# Designing a minibinder against thioredoxin

The target is an archaeal thioredoxin.

Target sequence: MMEELTEREEVISSPITVTDSSFDGVIAKYPLVVIDCWATWCAPCRMIAPTIDAMAKDYAGRIVFGKLNVDENPIISRRYRIMSIPTLLIFKDGRLVDQIVGAVPREIIEQTLRRYM

Starting binder sequence: SEAARRRRRLELYRRSDEAAQRRLRRYGSLPGVREFYRELLRDLFRDIVAYLRRIDPAAARRAERLTRRFLRTGDPDRGIAEFMALLDEVLAAQ

Modelled complex:
């Protein structure tokens, strides 16, 4: 079958908000998902937020970025034992395949993600 | 409890410093990485000082002195080590 999806489907190009209730659906729906676990009082989280925004745009159609506030979403925070923030959780085909603990420059995030693309 | 929430916040700050330390040890020679962590630590240390002012003013004054030294020297390795040691002392007193 030749005809690709030609239009209509919106490509996610900015980080989506993920919650305890939406988490499982998001990681199951998209082949490669990166979840930014953050909190409002976390300066390193605020420092990397523009990087996450830019990457969501640059990797639109290939990687979906989500943001999960750990103060508002204790179920997922406990499930993955989030002990430091920011933490990027990397899901491929619904499975946690890696994580990046602590704020790092974009180049390091990309180096890690290349393993799963 | 308030005491448990206080301990958790202090531990998260301490772990943020520790994560930065590990990244500097691994990637510190790469272009731009040390400047990235210098910026990150400036903001992190300010957050830690602000929090300590609320819960432990003596520790806050020490953290302020450490922050001023860090800003003067631009030495992220020393800044991290000094803040981790301070947070360890504050946690031990909890």
């Amino acid at each position: 079958m030749m005809e690709e999806l030609t239009e209509r489907e919106e490509v996610i190009s900015s980080p989506i908000t993920v919650t305890d209730s939406s988490f499982d659906g998001v990681i199951a729906k998209y082949p490669l998902v990166v979840i930014d676990c953050w909190a409002t009082w976390c300066a390193p989280c605020r420092m990397i937020a523009p990087t996450i925004d830019a990457m969501a745009k640059d990797y639109a159609g290939r990687i979906v970025f989500g943001k999960l506030n750990v103060d508002e979403n204790p179920i997922i925070s406990r499930r993955y034992r989030i002990m430091s923030i920011p933490t990027l959780l990397i899901f491929k085909d619904g499975r946690l395949v890696d994580q990046i603990v602590g704020a790092v420059p974009r180049e390091i995030i990309e180096q890690t993600l290349r393993r799963y693309m | 409890s308030e005491a448990a929430r206080r301990r958790r916040r202090l531990e998260l700050y301490r772990r943020s410093d520790e994560a930065a330390q590990r990244r500097l040890r691994r990637y510190g020679s790469l272009p731009g990485v040390r400047e990235f962590y210098r910026e990150l630590l400036r903001d992190l240390f300010r957050d830690i000082v602000a929090y300590l002012r609320r819960i432990d003013p003596a520790a806050a004054r020490r953290a302020e002195r450490l922050t001023r030294r860090f800003l003067r020297t631009g030495d992220p390795d020393r800044g991290i080590a000094e803040f981790m040691a301070l947070l360890d002392e504050v946690l031990a007193a909890q």

All structures and binding effects described here are computed, and none has been tested experimentally.

## Round 1: Y27L

Which way does predicted binding move with Y27L?

Result: Upward, and this variant becomes the incumbent, the best design so far. On binder helix 1, leucine rests against the target's Ile108, as tyrosine did. A smaller aliphatic side chain may suit this hydrophobic spot better.

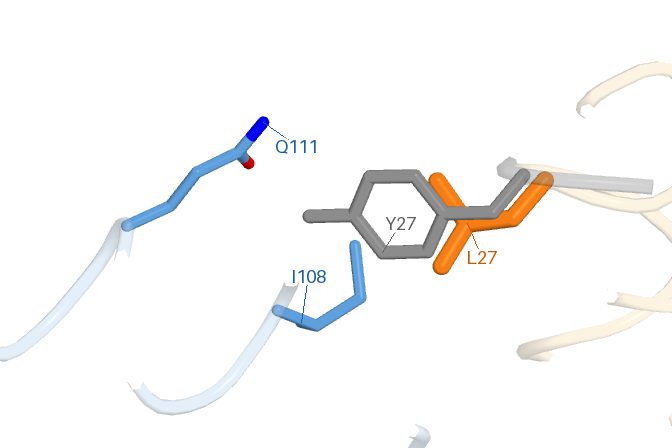
Y27L beside target Ile108 and Gln111, with the old side chain gray, the new one orange and target residues blue. These views use one predicted model apiece and draw its polar contacts as dashes; some don't hold up in repeat predictions, and the text doesn't count them.

## Round 2: L12F

Is the L12F variant predicted to bind less well than the incumbent?

Result: No, about as well, so Leu12 stays. This helix 1 leucine contacts the target's Trp41. Phenylalanine also reaches target Cys42 and Ile85, without apparent benefit.

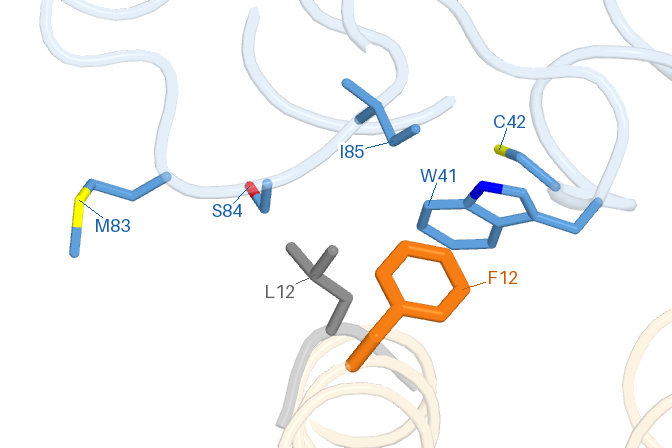
L12F with target Trp41, Cys42 and Met83 through Ile85.

## Round 3: F36V

Can F36V be expected to benefit binding?

Result: No, it is highly detrimental in the model and is dropped. On helix 2, Phe36 nestles among the target's Met47, Ala103, Val104 and Pro105. With valine the binder cannot be placed reliably, perhaps because the short side chain leaves this nonpolar patch unfilled.

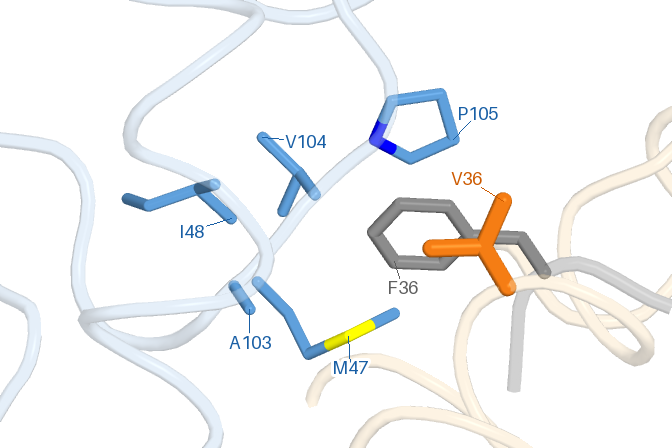
F36V with target Met47, Ile48 and Ala103 through Pro105.

## Round 4: L12F + R23M

With L12F + R23M, is modeled binding tightened or loosened?

Result: Seemingly neither, and the incumbent stands. On helix 1, Phe12 keeps contact with target Trp41 and adds Ser84 and Ile85. Met23 still meets target Val104 but loses arginine's hydrogen bond to the target's Val101 backbone. That bond may be dispensable, though the paired mutation could mask its loss.

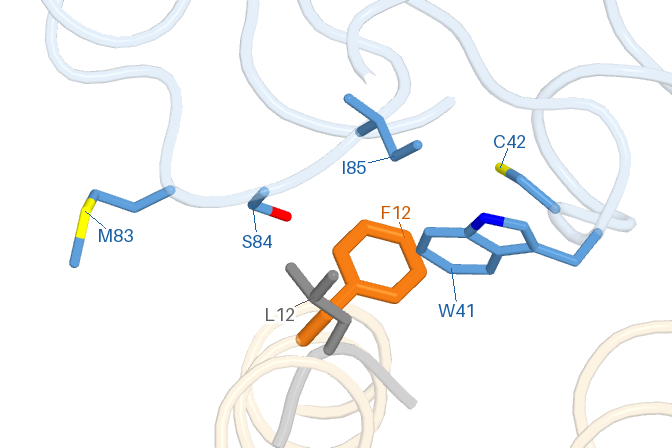
L12F near target Trp41, Ser84 and Ile85.

## Round 5: Y37Q

True or false: Y37Q weakens predicted binding?

Result: True, and greatly, so Tyr37 stays. From helix 2, tyrosine hydrogen-bonds to the backbone of target Ala103, whereas the glutamine variant gives no trustworthy complex. Glutamine can form hydrogen bonds too, but probably lacks the reach and rigidity needed here.

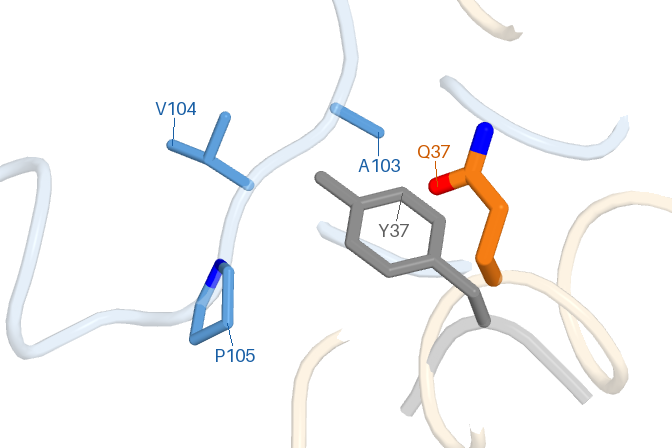
Y37Q with target Ala103, Val104 and Pro105.

## Round 6: R9V

Can the R9V variant out-bind the incumbent in the model?

Result: No, it falls far short and is discarded. Arg9, on helix 1, lies against the target's Trp41, which valine only grazes. Arginine's long chain likely covers the indole ring in a way valine cannot.

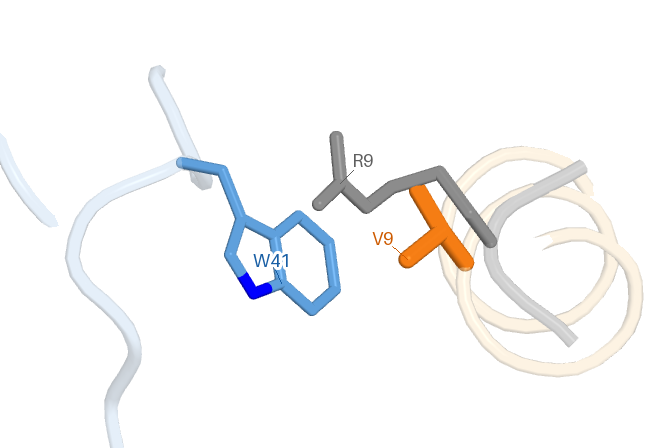
R9V beside target Trp41.

## Round 7: L27V

In which direction does L27V shift computed binding?

Result: Neither; it stays about flat, and Leu27 remains. Leucine's contact with target Ile108 nearly vanishes with valine. The earlier gain may therefore owe more to removing tyrosine than to close packing by leucine.

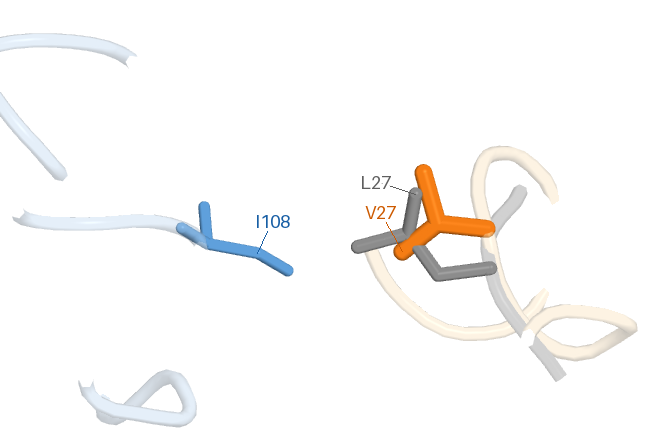
L27V beside target Ile108.

## Round 8: D47F + A93S

Is the D47F + A93S variant expected to bind less well than the incumbent?

Result: Yes, far less well, and neither mutation is kept. On helix 2, Asp47 hydrogen-bonds to the target's Ala43 backbone and forms a salt bridge with its Arg46. Phenylalanine touches both, plus target Trp41, but makes neither polar bond. Binder position 93, on helix 4, has no lasting target contact either way, so D47F is the likelier cause, though it is not tested alone.

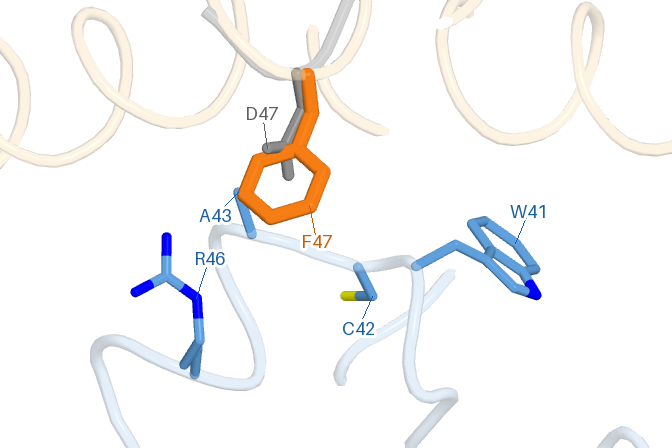
D47F with target Trp41, Cys42, Ala43 and Arg46.

## Round 9: R9W

Does R9W count as beneficial for modeled engagement of the target?

Result: No, it is severely detrimental, so Arg9 stays. Arginine's contact with target Trp41 gives way to an uncertain binding arrangement. Since valine also fares badly, the site seems to favor length and flexibility, or positive charge.

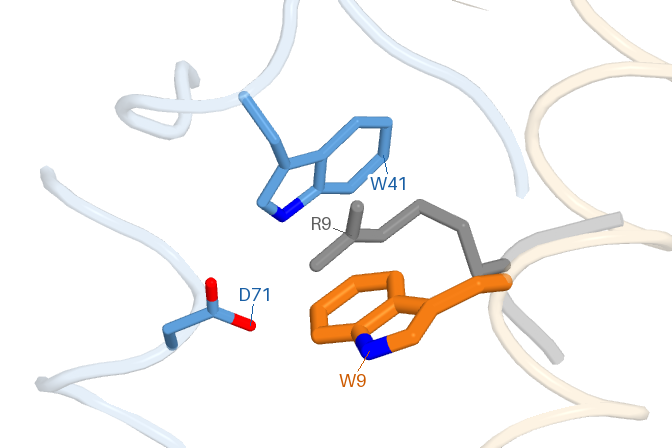
R9W with target Trp41 and Asp71.

## Round 10: L12E

Does L12E tighten or loosen predicted binding?

Result: Apparently neither, and the incumbent holds. Glutamate leans on target Trp41 just as leucine does. With aliphatic, aromatic and acidic residues performing alike, binder position 12 looks tolerant.

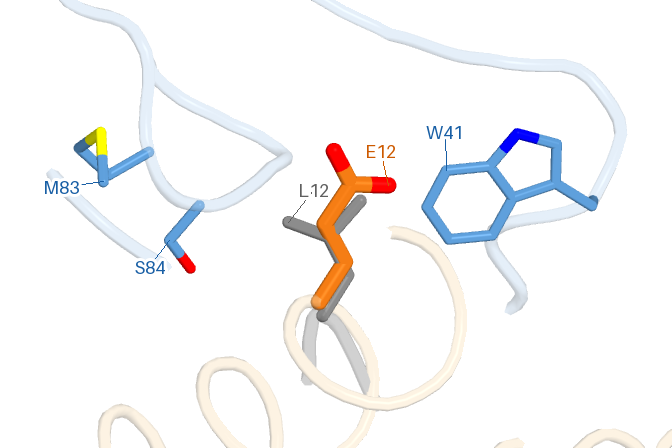
L12E with target Trp41, Met83 and Ser84.

## Round 11: D43G + R78A

True or false: D43G + R78A makes a weaker binder in the model?

Result: False; predicted binding strengthens, and both mutations enter the incumbent. Binder residue 43, on helix 2, only brushes target Ala43 before and after. Binder residue 78, on helix 4, makes no consistent target contact in either form. The contacts do not explain the gain, and neither mutation can be credited alone.

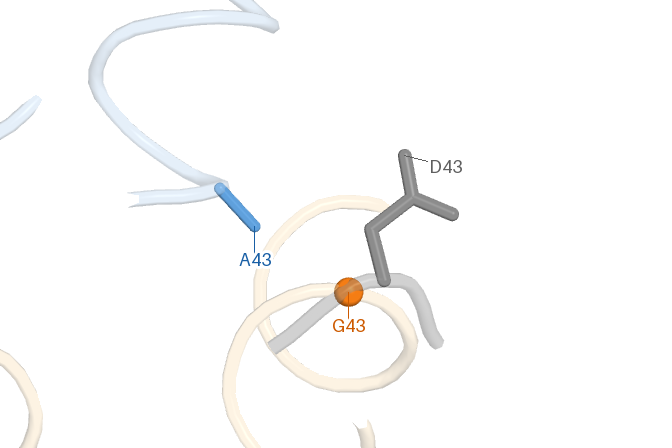
D43G beside target Ala43.

## Round 12: G43F

Can the G43F variant be expected to out-bind the incumbent?

Result: No, it trails by a wide margin, so Gly43 remains. Like glycine, phenylalanine hardly meets target Ala43, leaving the loss unexplained by contacts. There may be little room for bulk here.

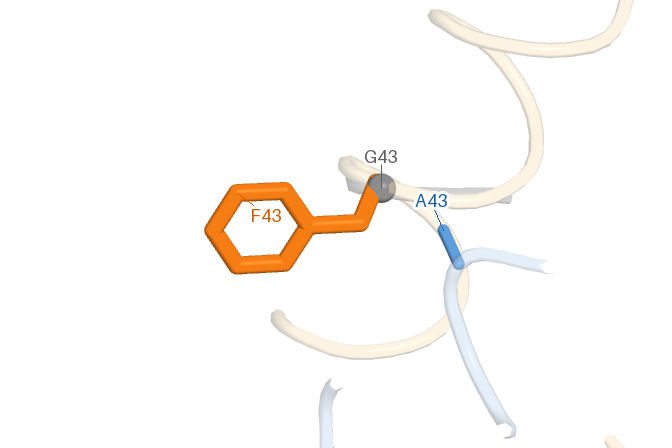
G43F beside target Ala43.

## Round 13: A78E

Where does predicted binding go with A78E?

Result: Essentially nowhere, and Ala78 is retained. Neither side chain engages the target steadily, which fits the indifference. Both variants lack the original arginine, so its removal could still have mattered in round 11.

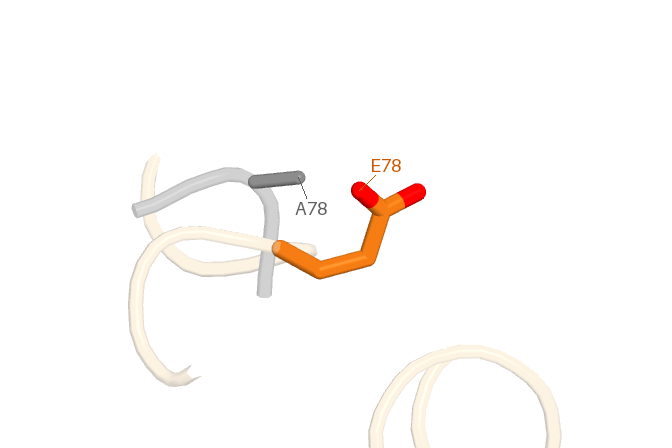
A78E, with no target residue near enough to draw.

## Round 14: R23W

Does the R23W variant bind less well than the incumbent in the model?

Result: No, it is predicted to bind better and becomes the incumbent. Tryptophan preserves arginine's hydrogen bond to the target's Val101 backbone and its contact with Val104, while also reaching target Ile108. The indole probably helps by combining a hydrogen-bond donor with a broad nonpolar face, a pairing methionine lacks.

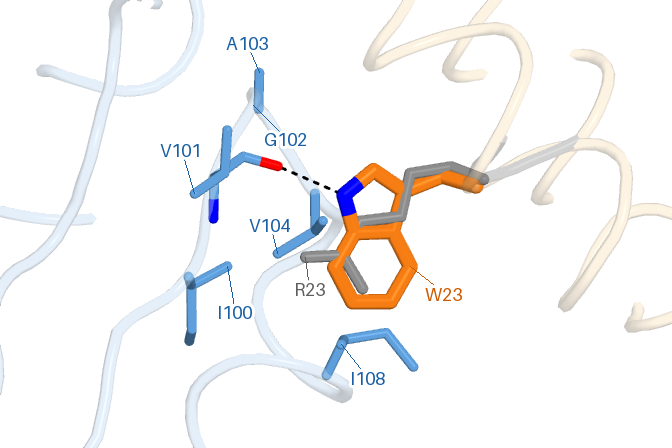
R23W with target Ile100 through Val104 and Ile108.

## Round 15: L44Y

Can L44Y be regarded as beneficial for computed binding?

Result: No, it is detrimental, and Leu44 stays. Both side chains contact target Pro44 from helix 2, but the variant loses a hydrogen bond between binder Tyr13 and the target's Trp41 backbone. The larger ring may nudge the binder out of position.

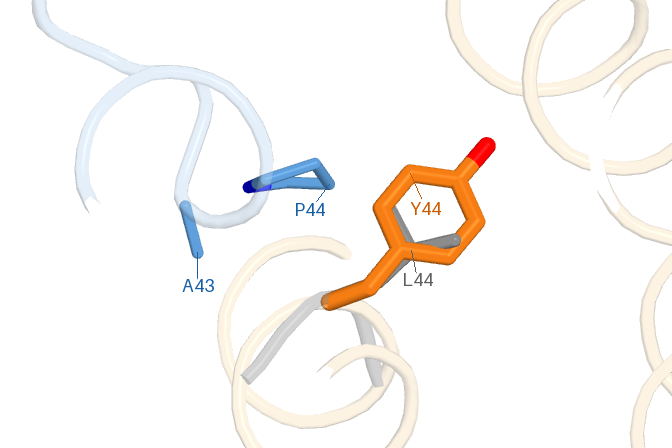
L44Y with target Ala43 and Pro44.

## Round 16: F36Y + D47I

With F36Y + D47I, is predicted binding tightened or loosened?

Result: Greatly loosened, by the look of it, and both are dropped. In the incumbent, Phe36 covers the patch around target Met47 and Val104, while Asp47 bonds to target Ala43 and Arg46. The variant has no dependable placement. Burying a hydroxyl, losing the acid's polar bonds, or both could be responsible.

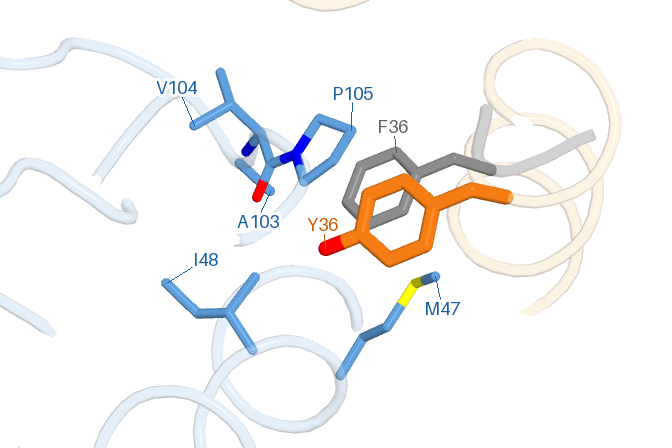
F36Y overlaid on the earlier design's pose, with target Met47, Ile48 and Ala103 through Pro105.

## Round 17: E39P + L40E

True or false: E39P + L40E is expected to weaken binding?

Result: True, and sharply, so the incumbent is unchanged. On helix 2, Glu39 contacts target Met47, and Leu40 sits among target Pro44, Met47 and Ala103. How the variant docks is uncertain. Proline may disrupt the helix and glutamate may bury a charge, but their effects cannot be separated.

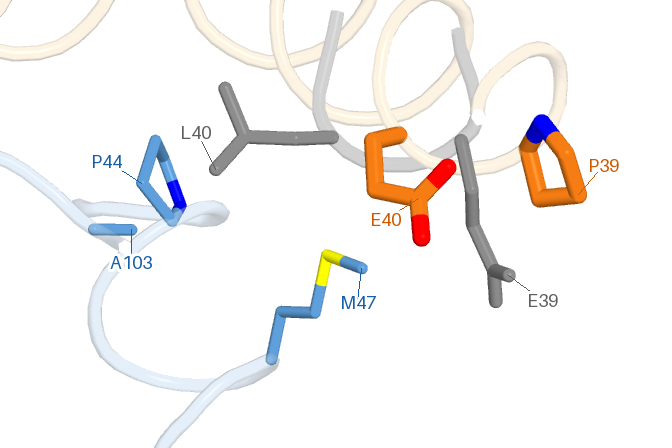
E39P + L40E overlaid on the earlier design's pose, with target Pro44, Met47 and Ala103.

## The final design: R23W + Y27L + D43G + R78A

The best design carries these four mutations and is predicted to bind far better than the starting binder.

Final sequence: SEAARRRRRLELYRRSDEAAQRWLRRLGSLPGVREFYRELLRGLFRDIVAYLRRIDPAAARRAERLTRRFLRTGDPDAGIAEFMALLDEVLAAQ

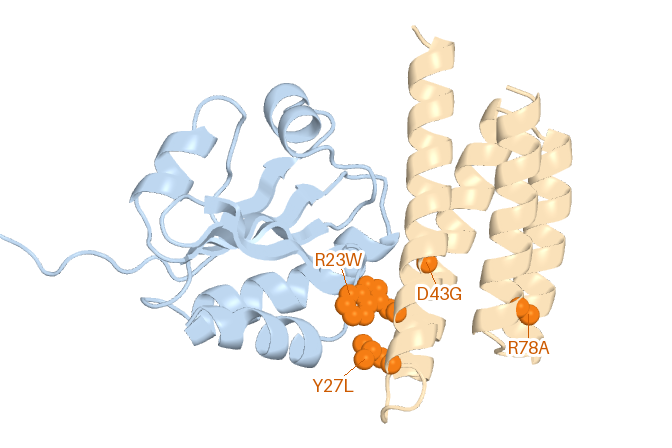
The final complex, with the target pale blue, the binder pale orange and side chains that differ from the start as orange spheres.

## What this target wants from a binder

The predictions favor two binder helices that cover nonpolar surface and hydrogen-bond to the target's backbone. On helix 1, they favor arginine at position 9, which joins Tyr13 against target Trp41, along with tryptophan at 23 and a modest aliphatic residue at 27 near target Ile108. Binder Arg15 and Ser16 hydrogen-bond to target Ser84 and Ile85 respectively, though neither is varied. Binder position 12 is permissive.

On helix 2, the predictions favor nonpolar Phe36, Leu40 and Leu44 across the target surface around Pro44, Met47 and Ala103. They also favor Tyr37 for its bond to the target's Ala103 backbone, and acidic Asp47 opposite target Arg46.

The models argue against shrinking binder Phe36, replacing Arg9 or Tyr37, and putting aromatic rings at binder positions 43 or 44. Paired mutations suggest, less directly, avoiding hydrophobic replacements for Asp47, proline within helix 2, and charge at binder position 40.